Side-chain substitutions in a minibinder against a HIT domain protein

This site on a HIT domain-containing protein from Candidatus Woesebacteria posed a problem of mixed chemistry. Much of it lay in loops, where polar groups sat beside hydrophobic side chains, so a binder had to cover nonpolar surface while compensating for the water it stripped from the polar atoms.

Target sequence: MEECIFCQIVKGQTGTKIEKETDNLIVFRDINPQAAIHLLIVPKKHIKDLGDLEDKVWKEIKDISVIMASDRGAKGFRLIHNSGDAASIPHLQVHFLADVTPGRAQ

Starting minibinder, 73 residues: GPVRRKRKSKSGKYRAVIAILASNGGKYRLYILYRDLSDPSNKEEAVLFELTEEEYEEFYDNPADVKDFFKKQ

Co-folded model of the target and the binder:
């Protein structure tokens, strides 16, 4: 595969439903459930390393995470980026994991 | 394009890392990035499954069914 799946999603080539979008990010569902709410926050730019991610994009990731937690009635959330694995991940992603507060989603 | 591959008959311990549903042009797809737990490199690999519309709707509404589906492959 010459072009990674996340680049294809960014380009709208896959038909993946986009939950949120900012200047530098897209957000969509990961349906491999690790929590009641599991989203992937993905930079639009194909970036392999954390060191190549601009500070303003890190700020966007923080800001969008706070908004998403509020919008979904979550008491708290985790942001997980898996770096340091021996396996290559071709496009940086951050997992947003949250549970919902009982009764708030109603 | 997405890579389609058949799982090997090796030790068979796989962990789905990321699963993504997509629907475009009347085609329904499930992309899974997974790790072979027997592989010391911890390399993440990709597989694509073409779905019926019914399977797509099932997985969208019932993510737990995706894990069962992947285990059977």
């Amino acid at each position: 595969m010459e072009e990674c799946i996340f680049c294809q999603i960014v380009k709208g080539q896959t038909g993946t439903k986009i939950e949120k979008e900012t200047d530098n990010l897209i957000v969509f569902r990961d349906i491999n459930p690790q929590a009641a709410i599991h989203l992937l926050i993905v930079p639009k730019k194909h970036i392999k390393d954390l060191g190549d991610l601009e500070d303003k994009v890190w700020k966007e990731i923080k800001d969008i995470s706070v908004i998403m937690a509020s919008d979904r009635g979550a008491k708290g959330f985790r942001l997980i980026h898996n770096s340091g694995d021996a396996a290559s991940i071709p496009h940086l992603q951050v997992h947003f994991l949250a549970d919902v507060t009982p009764g708030r989603a109603q | 394009g997405p890579v389609r591959r058949k799982r090997k008959s090796k030790s068979g311990k796989y962990r789905a890392v990321i699963a993504i549903l997509a629907s475009n042009g009347g085609k329904y797809r499930l992309y899974i990035l997974y790790r072979d737990l027997s592989d010391p490199s911890n390399k993440e690999e990709a597989v694509l499954f073409e779905l019926t519309e019914e399977e797509y709707e099932e997985f969208y509404d019932n993510p737990a069914d995706v894990k069962d589906f992947f285990k059977k492959q």

All structures and binding outcomes here were computed from models of the complex, not measured. Each design was compared with its parent sequence, the best one up to that point. Substitutions always refer to the binder, and target residues are identified as such.

The first design carried K67I in helix 2. The starting binder could not be placed reliably on the target, so the lysine had no known contacts. The variant scored below the parent sequence. Its placement was also uncertain, leaving no structural explanation.

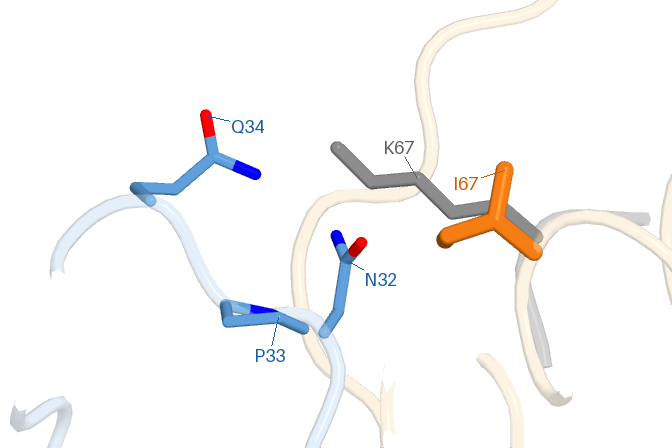
K67I near target N32, P33 and Q34, with the old side chain gray, the new one orange and target residues blue, as in all close-ups. The close-ups each come from a single predicted structure, whose polar contacts are dashed; the text follows the consensus of the predictions, so the two can differ.

V17Q put an amide in place of a strand 1 valine whose contacts were likewise unknown. Predicted binding was about the same, and valine was retained. The model still offered no dependable binding arrangement.

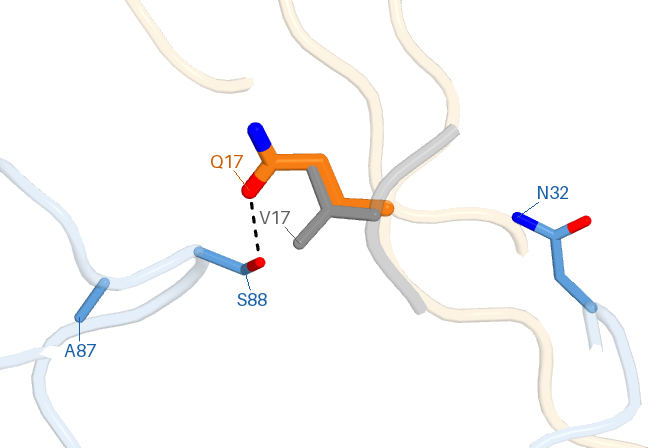
V17Q with target N32, A87 and S88.

Y60D exchanged an aromatic residue in helix 1, again without assignable contacts, for a short acidic one. This design outperformed the start in silico by a wide margin and became the parent sequence. The binder now had a defined position, with D60 forming a salt bridge and a backbone hydrogen bond to target R29. Pairing a carboxylate with the positive guanidinium group probably provided an anchor that neutral tyrosine could not.

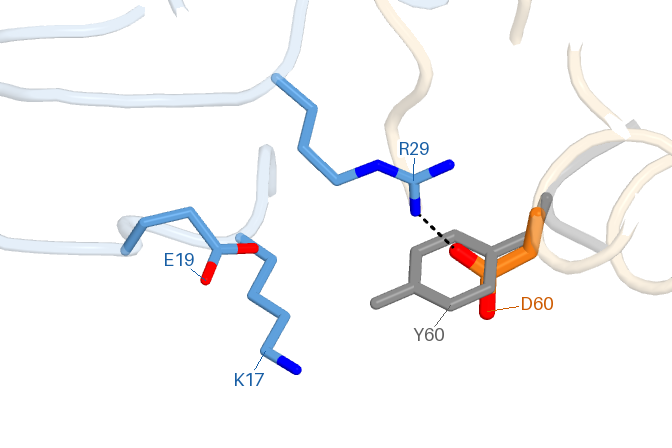
Y60D with target K17, E19 and R29.

N24Q + V66W changed two parts of the interface. In strand 1, N24 had hydrogen bonded to the backbone of target Q13 and rested against target T14 and G15, while V66 in helix 2 had touched target I31. The pair was predicted to destabilize the complex greatly. Q24 kept the packing and moved its hydrogen bond to the backbone of target G12, but W66 held no consistent contact. Tryptophan may have been too large for the valine's place, although neither substitution was tested alone.

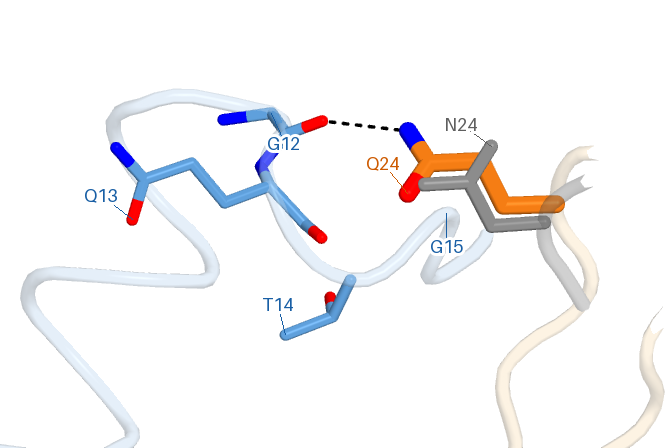
N24Q beside target G12, Q13, T14 and G15.

E44Y replaced a loop glutamate that had hydrogen bonded to target S88. The result was a poorer predicted binder. Y44 lay against target S88 and I89 without those hydrogen bonds, suggesting that the ring's packing did not repay their loss.

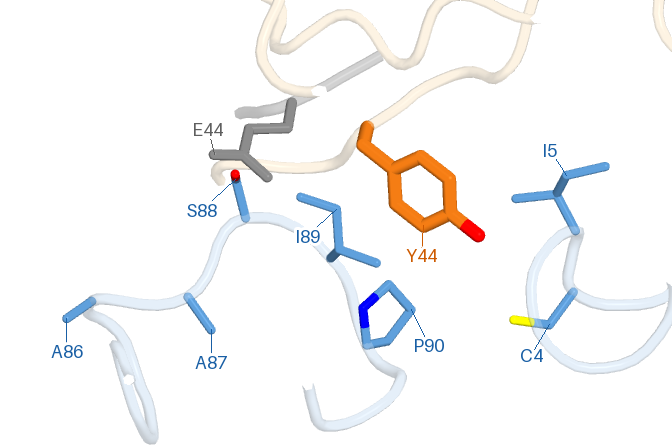
E44Y with target C4, I5 and A86 through P90.

A16K + L30F enlarged two strand residues. A16 in strand 1 had made a backbone hydrogen bond to target N32, and L30 in strand 2 had packed against target I31. The design scored far below the parent sequence. It had no reliable placement, so contacts could not show which substitution was responsible.

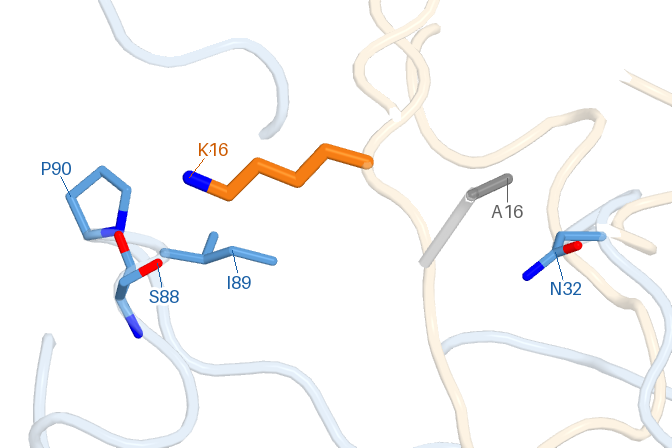
A16K overlaid on the parent's pose, with target N32, S88, I89 and P90.

L30F was then made alone, changing only the leucine against target I31. It too underperformed badly in silico, and its position on the target was again uncertain. A rigid ring probably did not fit the space that suited leucine. L30F was therefore enough to account for a large drop in the preceding design, and the effect of A16K remained unknown.

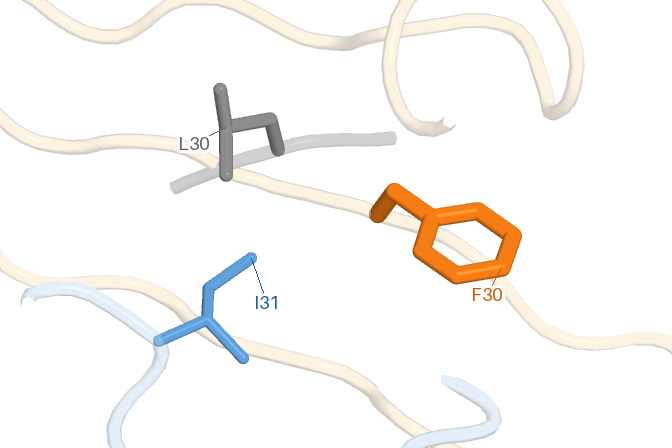
L30F overlaid on the parent's pose, beside target I31.

G1R + A16S altered the N-terminal glycine, which had no lasting contact, and the alanine with the backbone hydrogen bond to target N32. The combination was predicted to destabilize the complex. R1 only grazed target E3 and Q8, while S16 hydrogen bonded to target A86 and S88 instead of N32. Binder L33 also gained contact with target I5, and binder R35 bonded to the backbone of target A87. The new contacts may have come at the cost of a better seating for strand 1, but the two substitutions were not separated.

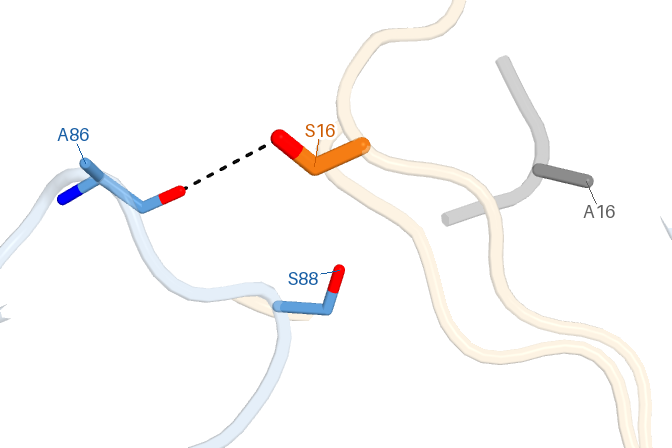
A16S with target A86 and S88, the parent binder overlaid on the new pose.

P63D introduced an acid in helix 2, where proline had packed against target I31 and P33. This was a much poorer predicted binder, and the model could no longer place it with confidence. Aspartate is costly to bury against nonpolar groups, and removing the proline ring may also have loosened the local backbone.

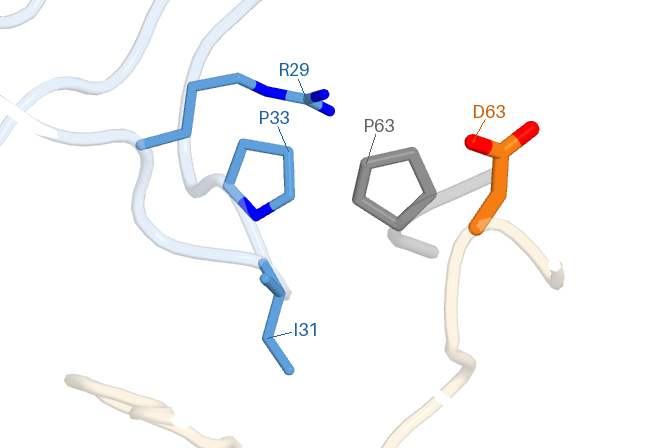
P63D with target R29, I31 and P33.

N24K changed the asparagine that bonded to the backbone of target Q13 and lay over target T14 and G15. The design scored above the parent sequence and replaced it. K24 preserved the packing and hydrogen bonded to the backbone of target G12. Its long chain and charged amine plausibly suited a carbonyl on this loop. Q24 had made the same contacts, though any benefit there could have been masked by V66W.

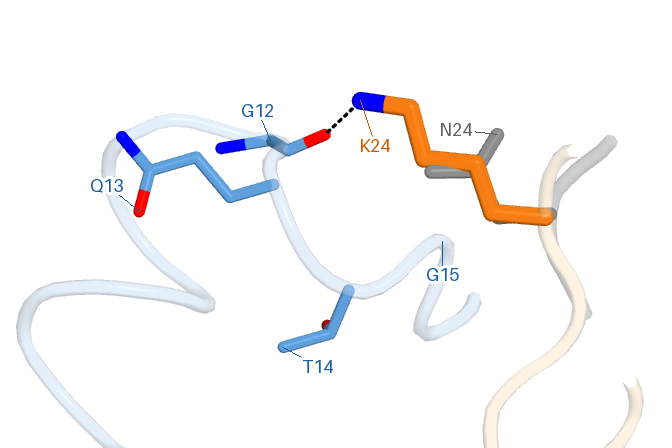
N24K beside target G12, Q13, T14 and G15.

Y31M + K43Y replaced a strand 2 tyrosine lying on target I5 and T14, together with a loop lysine that had no regular partner. Predicted binding fell sharply. M31 touched target I9 and T14, and Y43 hydrogen bonded to the backbone of target D85 and A87. The binder shifted, however, losing the backbone hydrogen bonds from its A16 and V17 to target N32 and the contact of its I18 with target Q93. Either substitution could have drawn strand 1 out of position.

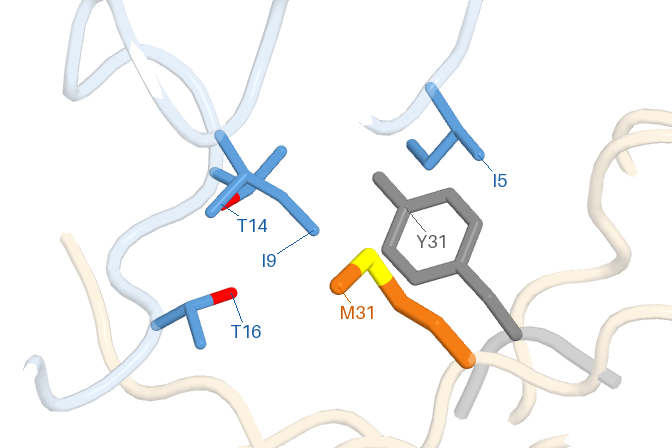
Y31M with target I5, I9, T14 and T16.

Y31D + V66L changed the same tyrosine and the valine that touched target I31. The design scored far below the parent sequence and gave no trustworthy complex. A charge beside hydrophobic target I5 and crowding at target I31 were both plausible causes, and this pair could not distinguish them.

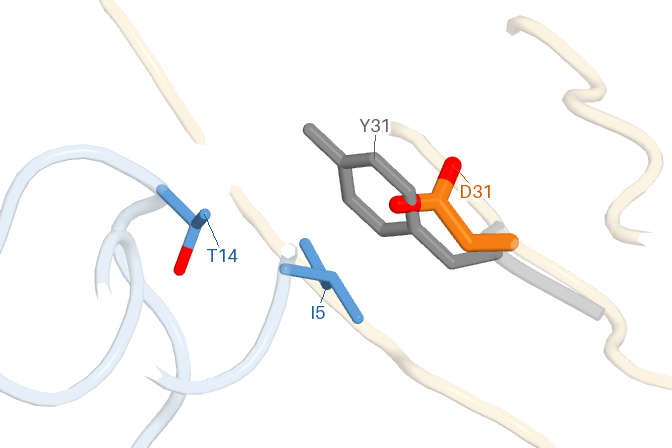
Y31D overlaid on the parent's pose, with target I5 and T14.

S23E lengthened a strand 1 residue whose backbone hydrogen bonded to that of target G15. It underperformed the parent sequence in silico. E23 kept the bond, but binder I18 lost its contact with target Q93, hinting at a small adjustment along the strand.

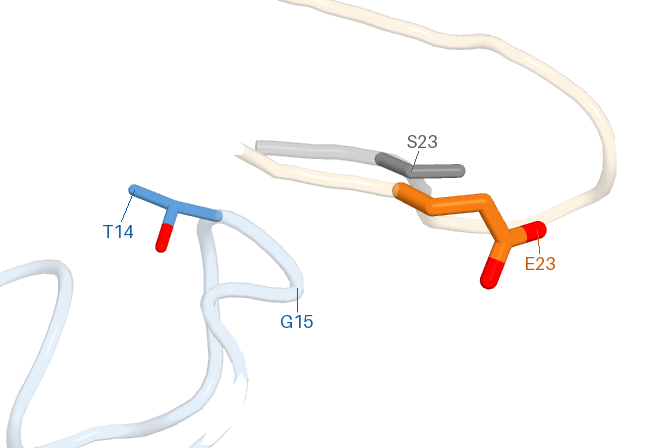
S23E beside target T14 and G15.

S23H put an imidazole on the same backbone partner of target G15. This was also a poorer predicted binder. Again the backbone bond survived and binder I18 parted from target Q93. Since an acid and a largely neutral ring behaved alike, size seemed a likelier cause than charge, though the local contacts did not explain the drop.

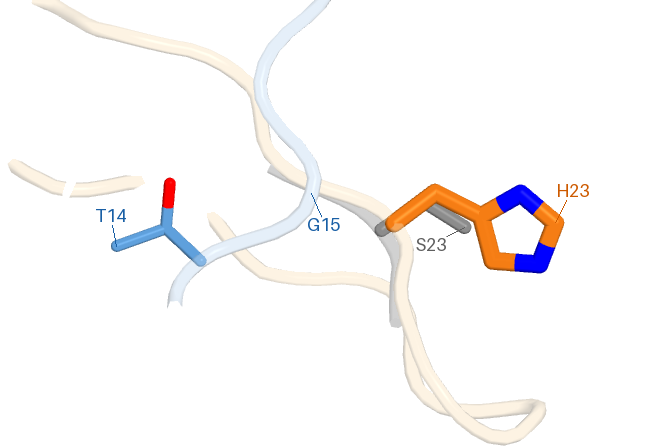
S23H beside target T14 and G15.

E44V + A46M introduced two hydrophobic side chains. In this parent sequence, loop residue E44 only brushed target A87 and S88, and A46 in strand 3 had no persistent contact. The pair was predicted to stabilize the complex, and both substitutions were carried forward. V44 packed against target S88 and M46 reached target I5, probably adding buried surface where little had been engaged. Their separate contributions were unknown. Binder I18 lost target Q93 here too, so that contact was apparently dispensable.

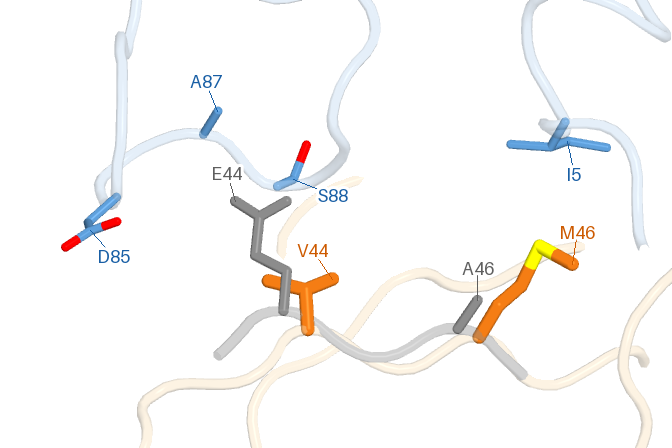
E44V + A46M with target I5, D85, A87 and S88.

I18N + A19Y altered the middle of strand 1. I18 had packed against target D30, L40 and H95, while A19 had made backbone hydrogen bonds to target D30 and I31 and touched target I31 and N32. The design underperformed heavily in silico. N18 hydrogen bonded to target D30, S88 and Q93. Y19 kept the alanine's contacts and reached target P33, as did binder K67. However, binder A16 lost its bond to target N32, and binder I20 came away from target F6 and I9. The added contacts probably could not replace the hydrophobic packing that the pair disrupted.

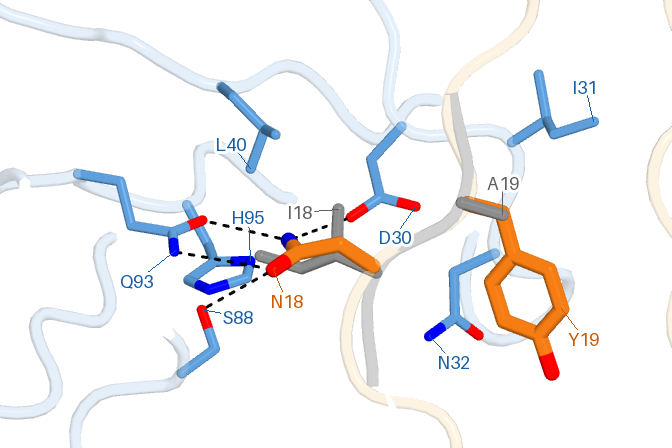
I18N + A19Y with target D30, I31, N32, L40, S88, Q93 and H95.

G1S added a small polar side chain at the N-terminus, which had not engaged the target consistently. It scored about level with the parent sequence and was not kept. S1 found no stable partner either, as expected of a position outside the interface.

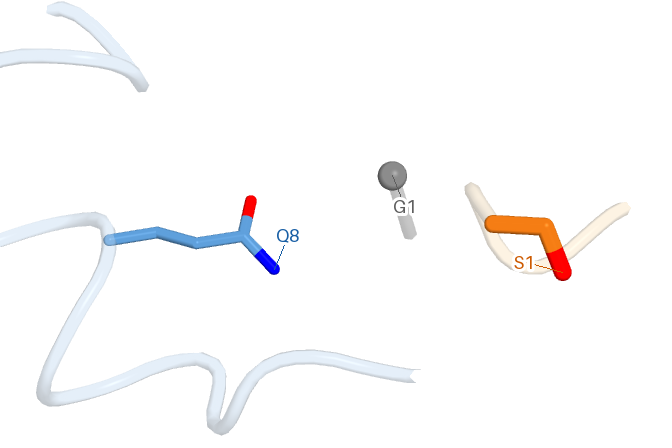
G1S with target Q8.

K24Y + R35N replaced the lysine bonded to the backbone of target G12 and a strand 2 arginine that skimmed target A86, A87 and S88. The result was a poorer predicted binder. Y24 still covered target T14 and G15 but lacked the hydrogen bond, and N35 made no sustained contact. The missing bond was a likely cause, although R35N may have contributed.

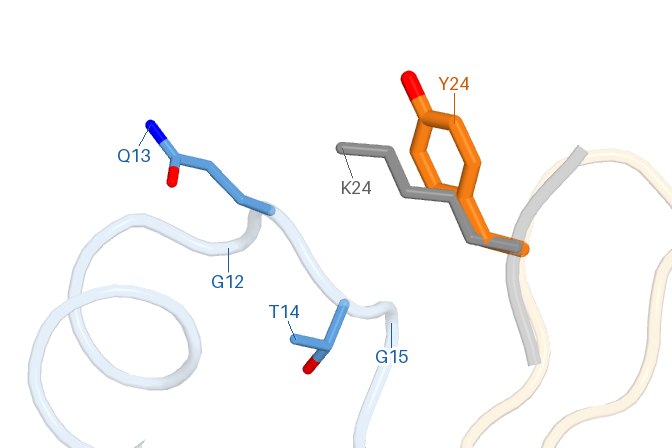
K24Y beside target G12, Q13, T14 and G15.

A64W placed a large ring in helix 2, where alanine had lightly touched target P33. Predicted binding was essentially unchanged, and the parent sequence stayed. W64 packed against target P33 and A35, and binder K67 gained contacts with target N32 and P33, but binder I20 lost target F6. Gains at the edge may have been offset by that loss nearer the center.

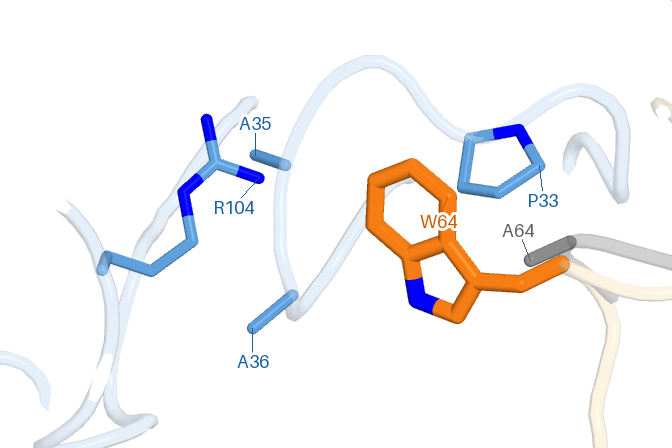
A64W with target P33, A35, A36 and R104.

The best design overall carried N24K + E44V + A46M + Y60D. It scored far above the start and had a confidently predicted interface.

Final sequence: GPVRRKRKSKSGKYRAVIAILASKGGKYRLYILYRDLSDPSNKVEMVLFELTEEEYEEFDDNPADVKDFFKKQ

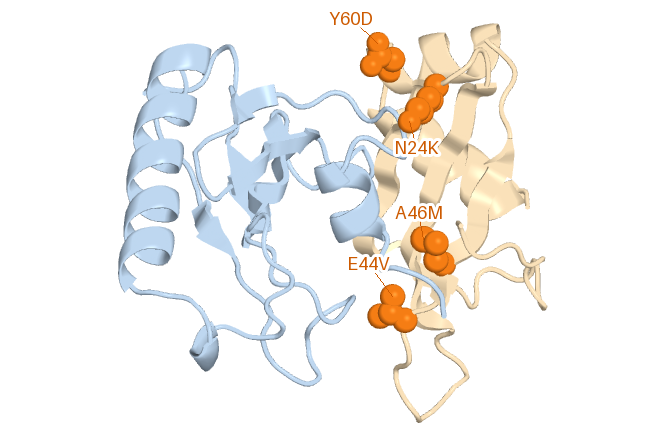
The final complex, with the target pale blue, the binder pale orange and the side chains of N24K, E44V, A46M and Y60D as orange spheres.

The predictions favored a binder that laid strand 1 along the target's loops through backbone hydrogen bonds: A16 to target N32, A19 to target D30 and I31, L21 to target T16, and S23 to target G15. Hydrophobic side chains accompanied them, with I18 against target L40 and H95, and I20 against target F6, I9 and F28. Binder L21, L30, P63 and V66 surrounded target I31 with aliphatic groups, while binder Y31 and M46 covered target I5 and binder V44 met target S88. The clearest individual preferences were for an acid at binder position 60, paired with target R29, and a lysine at position 24, reaching the backbone of target G12.

The models disfavored an aromatic ring at binder position 30 or 44, an acid at 63 and larger side chains at 23. On the weaker evidence of paired substitutions, they also disfavored enlarging V66, replacing Y31, or combining a polar residue at 18 with a bulky one at 19. Extra contacts generally brought no predicted gain when strand 1 gave up its backbone hydrogen bonds or hydrophobic packing in exchange.